Shaping a nanobody against a Serendipita indica Crinkler domain protein

A serine, set in a loop between an alanine and a run of three prolines, marks the middle of this site. It belongs to the target, a Crinkler effector protein N-terminal domain-containing protein from Serendipita indica.

Target sequence: MASEQNSKFFFADINNPQHVAMVTLSRSDTVGELQHQIQQRRYKDVNPFKIDLFQVDISDEGDLAQKIEEKSKDLGSPLRATYPIYEYYASPPPAKMVHILVRCSASPHDELRDKEEARGRRRPRCEAKKDP

Starting nanobody: EVQLVESGGGLVQAGGSLRLFCAASGFTVSDYDMAWLRQAPGKRREWVALIETDGTLSYADSVKDRFTISRDNAKNTVSLQMNSLKPEDTAIYFCARIANYRYSLWGQGTQVTVSS

Backbone model:
């Protein structure tokens, strides 16, 4: 008997496009659960409300970073957290693609701190954790 | 002209069975992932079943072991066999075509009403 299967979703941060990561979820789970898994995977120190997700279809062939930079100029609306994943991914998305772009928003406090840290060569607060 | 037309809905008592049909025109059903979804009054539309081009089947947990999706390539149709129906299955049922893992075409829907 066939059953609902988990799907793999590959994601990249708009500001760190060379570091693609993956989460595995059922398409019947909500986007909020997807957001939570992404936050736990690469953004553990970031408030989850500061993480916006965008549906994309970016082939991981050629210059992925350039493709992500270009797509980031014309993103649609963020995925809605209360919606099931199948509203955006009606069937399992294929491998060798980035399916989700992540935009991490800084608060006004974080933005001021980040500007001060950039002058002192510190990393921005709203940055994905590096995970090989 | 591409379209999907659902049929086979109706009124049935709890525990009964019903078979829905989705007739496609303007395209070949075996070239696309195809799905059934449903929408109960006052609720958001929910996914029910998926048949992929390679024949892989998947079902929402709420209908698993009771519903069966199938494809008839000769008739260019997709079907949903619904057994052991419950009042909670009452909804408008939609057939949908999927292209690039997104819904790309919808039928008009067919009403299924399960009385207790």

Numbering is sequential along each chain and follows no antibody scheme. All structures are computed, and each effect comes from comparing predicted interfaces, not from measurement.

At the start, the binder's Asp33, Leu50, Ile98 and Tyr101 gather around that serine, Ser91. Binder Arg102 pairs with target Asp57, while Trp47 in the binder's framework rests against target Tyr86. Each trial makes its swaps in the best design so far, called the parent, within the binding loops CDR1, CDR2 and CDR3.

Is the L50M and Y103Q variant predicted to be the better binder? No, it is predicted to be far worse. In the parent, Leu50 of CDR2 lies against target Ser91, and Tyr103 of CDR3 covers target Ala90. The variant cannot be placed reliably on the target. Two flexible side chains may cradle this loop less well than a branched one and a ring, but neither swap can be blamed alone.

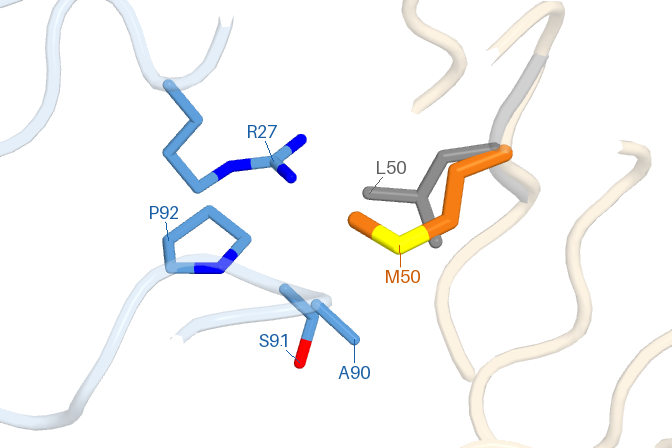
L50M laid onto the parent's pose near target Ala90, Ser91 and Pro92, with the old side chain gray, the new one orange and target residues blue. In every panel, a dashed line is a polar contact in that particular model; only those that persist from model to model count as bonds in the text.

Are L57V and R102Y together expected to gain or lose affinity? They are expected to lose a great deal. The binder's Leu57, in CDR2, only grazes target Ala2 and Ser3, whereas its Arg102, in CDR3, lies along target Gln55 and forms a salt bridge with Asp57. No dependable complex emerges. Tyrosine cannot supply the positive charge, which makes R102Y the likelier cause.

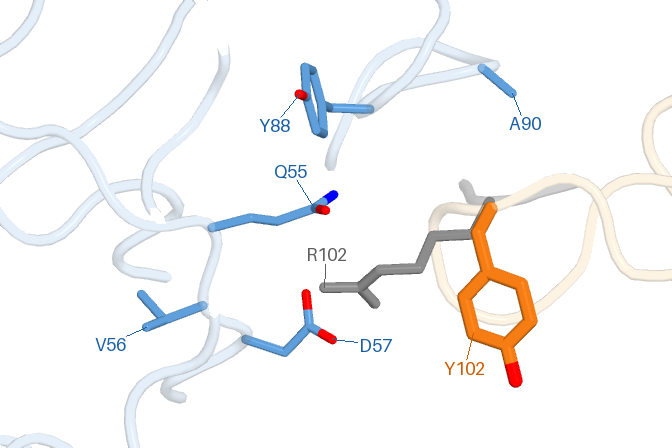
R102Y overlaid on the parent's pose, beside target Gln55, Val56 and Asp57.

D33E with L50V: keep or toss? Toss, as predicted binding worsens sharply. The parent's Asp33, in CDR1, hydrogen bonds to target Ser91, and its Leu50 touches the same serine. One swap lengthens a side chain and the other shortens one, which may spoil the fit, though the variant's position is too uncertain to show this.

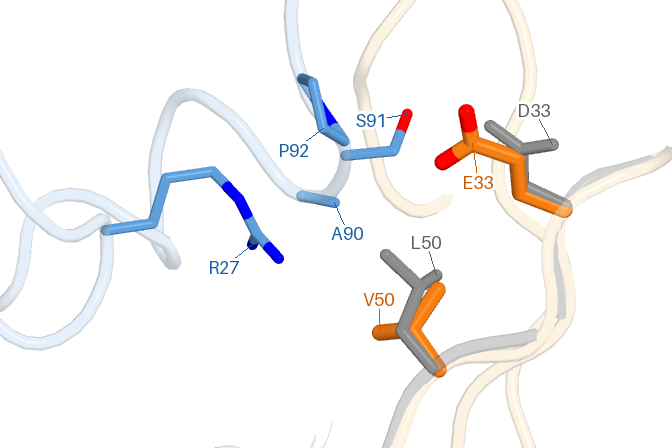
D33E and L50V on the parent's pose, with target Arg27, Ser91 and Pro92.

Should I98L with Y101W be avoided? Yes, modelled binding drops steeply. In the parent's CDR3, Ile98 meets target Ala90 and Ser91. Binder Tyr101 hydrogen bonds to target Asp57 and the Val56 backbone, pairs backbones with Ala90, and spreads over Tyr89, Ser91, Pro93 and Pro94. The variant finds no convincing arrangement, so the two changes of shape cannot be judged separately.

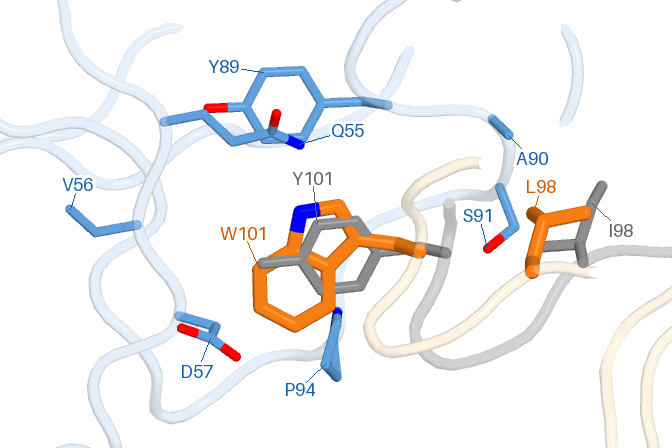
I98L and Y101W, with target Asp57, Tyr89, Ala90 and Ser91.

Is D33S predicted to improve on the parent? No, the two are predicted to be comparable, and the parent stays. The binder's new serine hardly reaches target Ser91, and the aspartate's hydrogen bond is gone. That bond appears dispensable, at least when the replacement is small and polar.

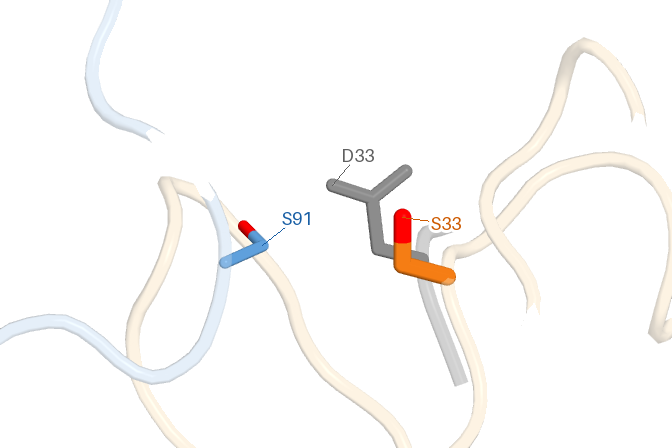
D33S beside target Ser91.

Is affinity expected to rise or fall with Y59P and Y101W? It is expected to fall. In CDR2, Tyr59 leans on target Ala2, while proline merely brushes Glu4. Binder Trp101 keeps the tyrosine's packing and backbone bond and also reaches target Met97, but loses the hydrogen bonds to Val56 and Asp57. The larger ring may fit poorly, or proline may strain the binder's backbone.

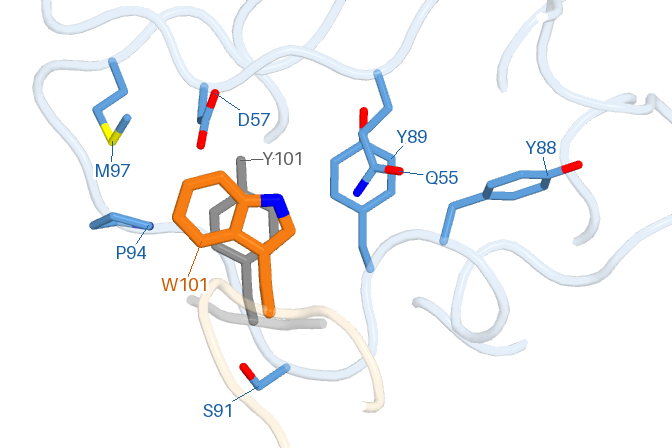
Y101W among target Asp57, Tyr89, Ser91, Pro94 and Met97.

Y103W: keep or toss, binding-wise? Keep, because predicted binding improves, and this variant becomes the parent. Binder Trp103 still covers target Ala90 and adds a hydrogen bond to the backbone of Tyr86. Nearby, binder Tyr101 gains contact with target Met97. Tryptophan offers both a broad face and a ring NH donor, which plausibly suits a small alanine next to accessible backbone.

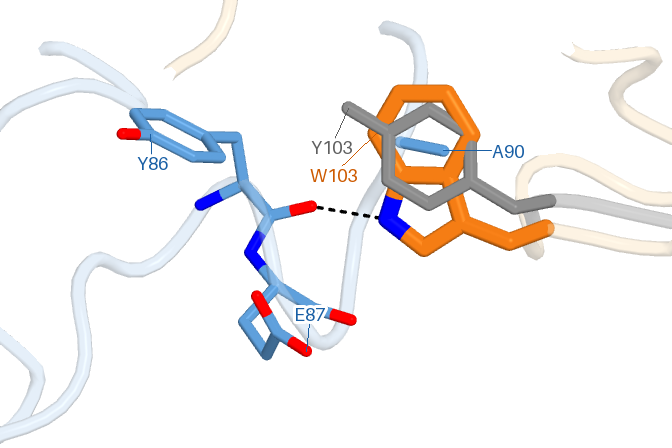
Y103W with target Tyr86, Glu87 and Ala90.

Should E52M with L57T be avoided? No, the pair boosts computed binding, and both CDR2 swaps are carried forward. Binder Met52 sits against target Pro92, as the glutamate did. Binder Thr57 skims target Ala2 and Ser3, where this parent's leucine has no lasting contact. Methionine is probably a better neighbour for a nonpolar proline ring than a charged group is, though the trial does not isolate it. The gain comes despite binder Arg102 losing a hydrogen bond to target Gln55.

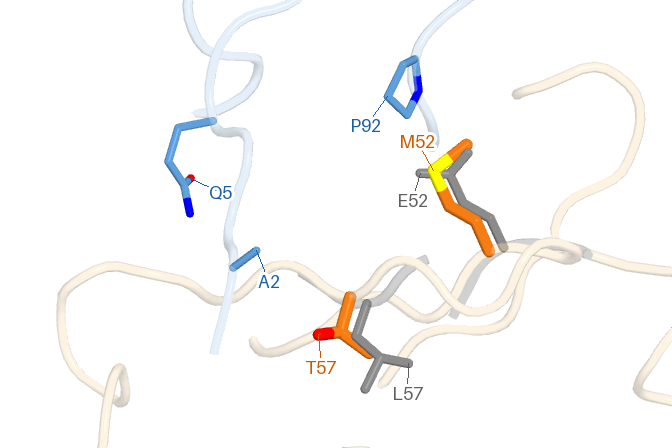
E52M and L57T, with target Ala2, Gln5 and Pro92.

Is the T57Q and Y59R variant predicted to bind better? No, it is predicted to bind about as well, and neither swap is retained. The parent's Thr57 and Tyr59 only graze the target's N-terminal tail. Glutamine and arginine likewise brush target Ser3, and arginine comes near Glu4 without forming a salt bridge. This loose edge seems able to accommodate different side chains.

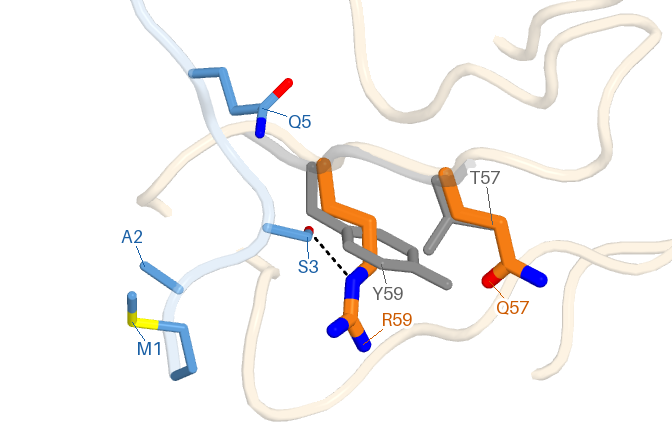
T57Q and Y59R near target Met1, Ala2, Ser3 and Gln5.

Is D33Q expected to gain or lose affinity? It is predicted to lose affinity. Binder Gln33 preserves the hydrogen bond to target Ser91 but no longer nestles against it, and binder Met52 loses its contact with target Pro92. Since serine is tolerated here without that bond, the trouble is probably the extra length disturbing nearby packing.

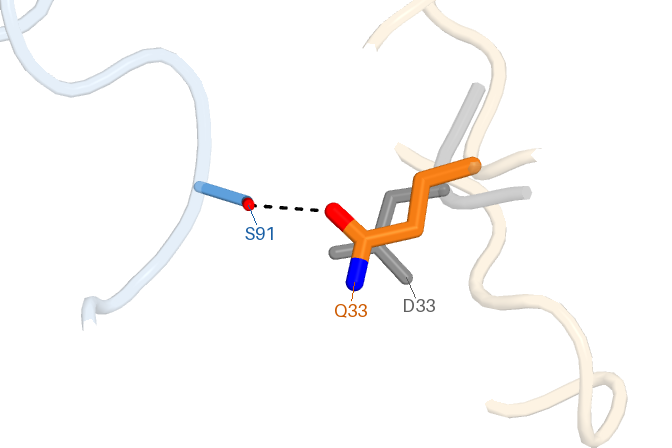
D33Q next to target Ser91.

R102D: keep or toss? Toss, since binding is predicted to become much weaker. The swap removes the binder's salt bridge to target Asp57 and the long side chain lying along Gln55, and no trustworthy placement remains. In the parent's arrangement, two negative charges would face each other. Together with the earlier R102Y trial, this suggests a need for positive charge here.

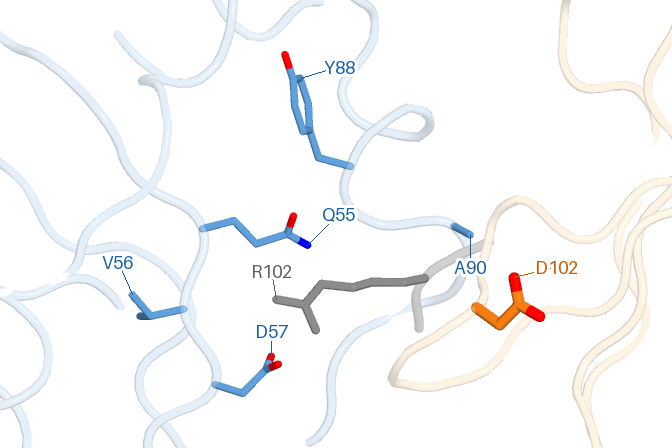
R102D superimposed on the parent's pose, near target Gln55, Asp57 and Tyr88.

Should D33L with Y59M be avoided? Yes, expected binding falls a long way. The parent's Asp33 bonds to target Ser91 and its Tyr59 scarcely meets target Ser3, while the variant has no reliable contacts to compare. A bulky nonpolar leucine beside the serine hydroxyl is the more plausible problem, but Y59M may contribute.

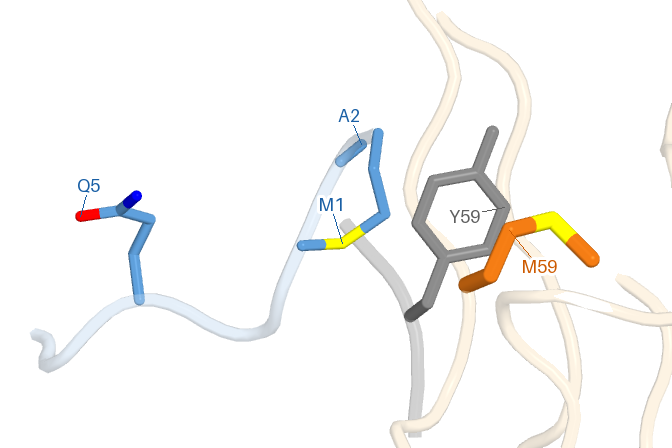
Y59M with target Met1, Ala2 and Gln5.

Is the Y59W and Y101V variant predicted to be the better binder? Yes, it is predicted to be better, and it becomes the parent. Binder position 59 trades a faint touch on target Ser3 for a backbone hydrogen bond with Gln5. Binder Val101 gives up most of the tyrosine's contacts, including the bonds to target Val56 and Asp57, keeping the backbone pairing with Ala90 and packing against Pro93. Either swap could drive the gain, but a side chain with many contacts is evidently not always essential.

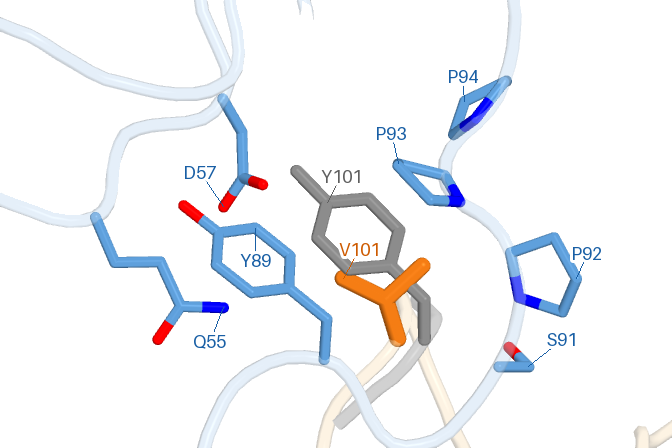
Y101V with target Asp57, Tyr89, Ser91 and Pro93.

Is the variant with L50M alone predicted to gain or lose affinity? It is predicted to lose affinity. The binder's Leu50 now touches both target Ser91 and Pro92, and methionine does the same, so the contacts do not explain the loss. Leucine's compact, branched shape may simply fit better.

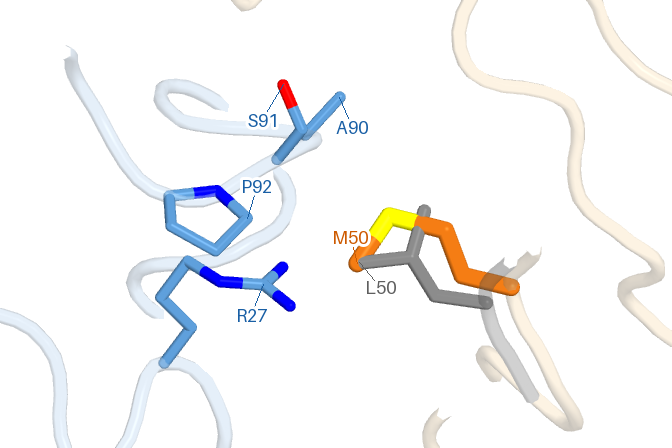
L50M near target Arg27, Ala90, Ser91 and Pro92.

L50F: keep or toss? Toss, as modelled binding worsens greatly. Binder Phe50 holds on to target Pro92 but leaves Ser91. Binder Trp47 also loses its backbone hydrogen bond with target Tyr86, and a new contact between binder Trp103 and target Glu87 does not compensate. The rigid ring probably shifts the surrounding interface.

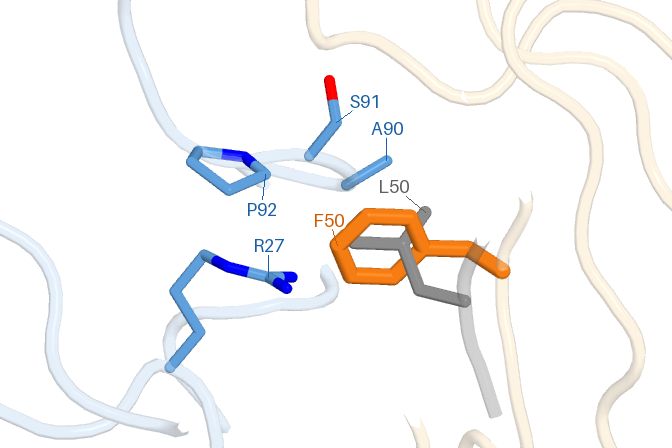
L50F beside target Arg27, Ala90, Ser91 and Pro92.

Should I98W be avoided? Yes, predicted binding drops heavily. The parent's Ile98 fits against target Ala90 and Ser91, and with tryptophan the binder has no well-defined place on the target. The likely reason is too little room for a double ring so close to the loop.

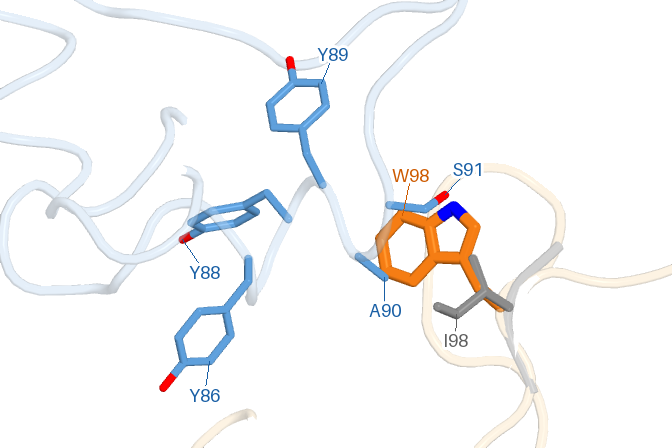
I98W laid onto the parent's pose, with target Tyr86, Tyr89, Ala90 and Ser91.

Are T57P and W103L expected to gain or lose affinity? They are expected to lose it by a wide margin. Proline removes binder Thr57's light touch on target Met1 and Glu4. Binder Leu103 still meets target Ala90 but cannot donate tryptophan's hydrogen bond to Tyr86, and binder Arg102 loses its salt bridge to target Asp57. New contacts fail to make up for this: framework Arg45 gains a backbone bond with target Tyr86 and a salt bridge with Glu87, and binder Val101 reaches target Tyr89. Given the earlier Y103W result, W103L is the stronger suspect, though proline may share the blame.

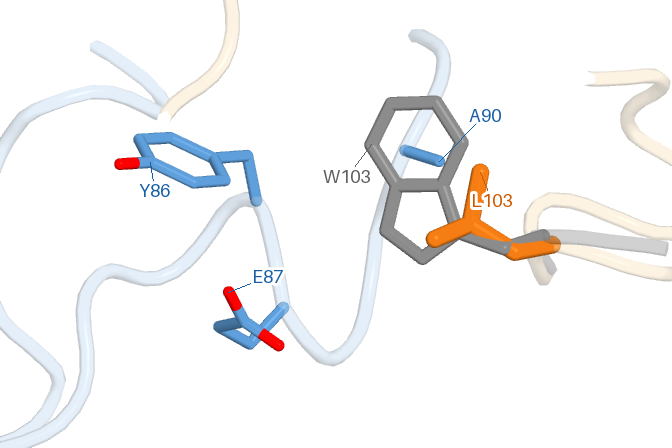
W103L with target Tyr86, Glu87 and Ala90.

The best design overall carries E52M, L57T, Y59W, Y101V and Y103W. It is predicted to bind far better than the start, and its interface is modelled with confidence.

Final nanobody: EVQLVESGGGLVQAGGSLRLFCAASGFTVSDYDMAWLRQAPGKRREWVALIMTDGTTSWADSVKDRFTISRDNAKNTVSLQMNSLKPEDTAIYFCARIANVRWSLWGQGTQVTVSS

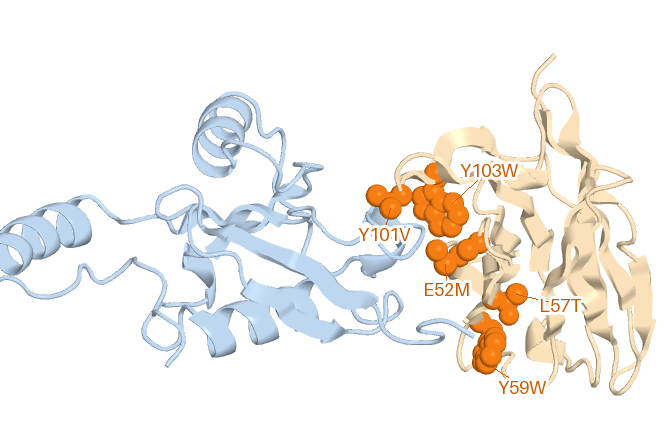
The whole final complex, with the target pale blue, the binder pale orange and side chains that differ from the start as orange spheres.

The predictions favor a binder that fits closely around the target loop from Ala90 to Pro93 while holding Asp57 and Tyr86. In CDR3, that means positive Arg102 for target Asp57, Trp103 to cover target Ala90 and bond to the Tyr86 backbone, and a compact nonpolar Ile98. Binder position 101 pairs its backbone with target Ala90, and valine suffices there, at least alongside Trp59.

Elsewhere on the binder, they favor a short polar residue at 33 and leucine at 50 beside target Ser91, with framework Trp47 left in place against target Tyr86. Binder Met52, on target Pro92, does well in combination with binder Thr57. The edge facing the target's N-terminal tail looks more forgiving, although both variants with proline there fare worse. The changes predicted to be worth avoiding are longer or bulkier side chains at binder positions 33, 50 and 98, loss of the positive charge at 102 and, judging from paired swaps, loss of the aromatic ring at 103.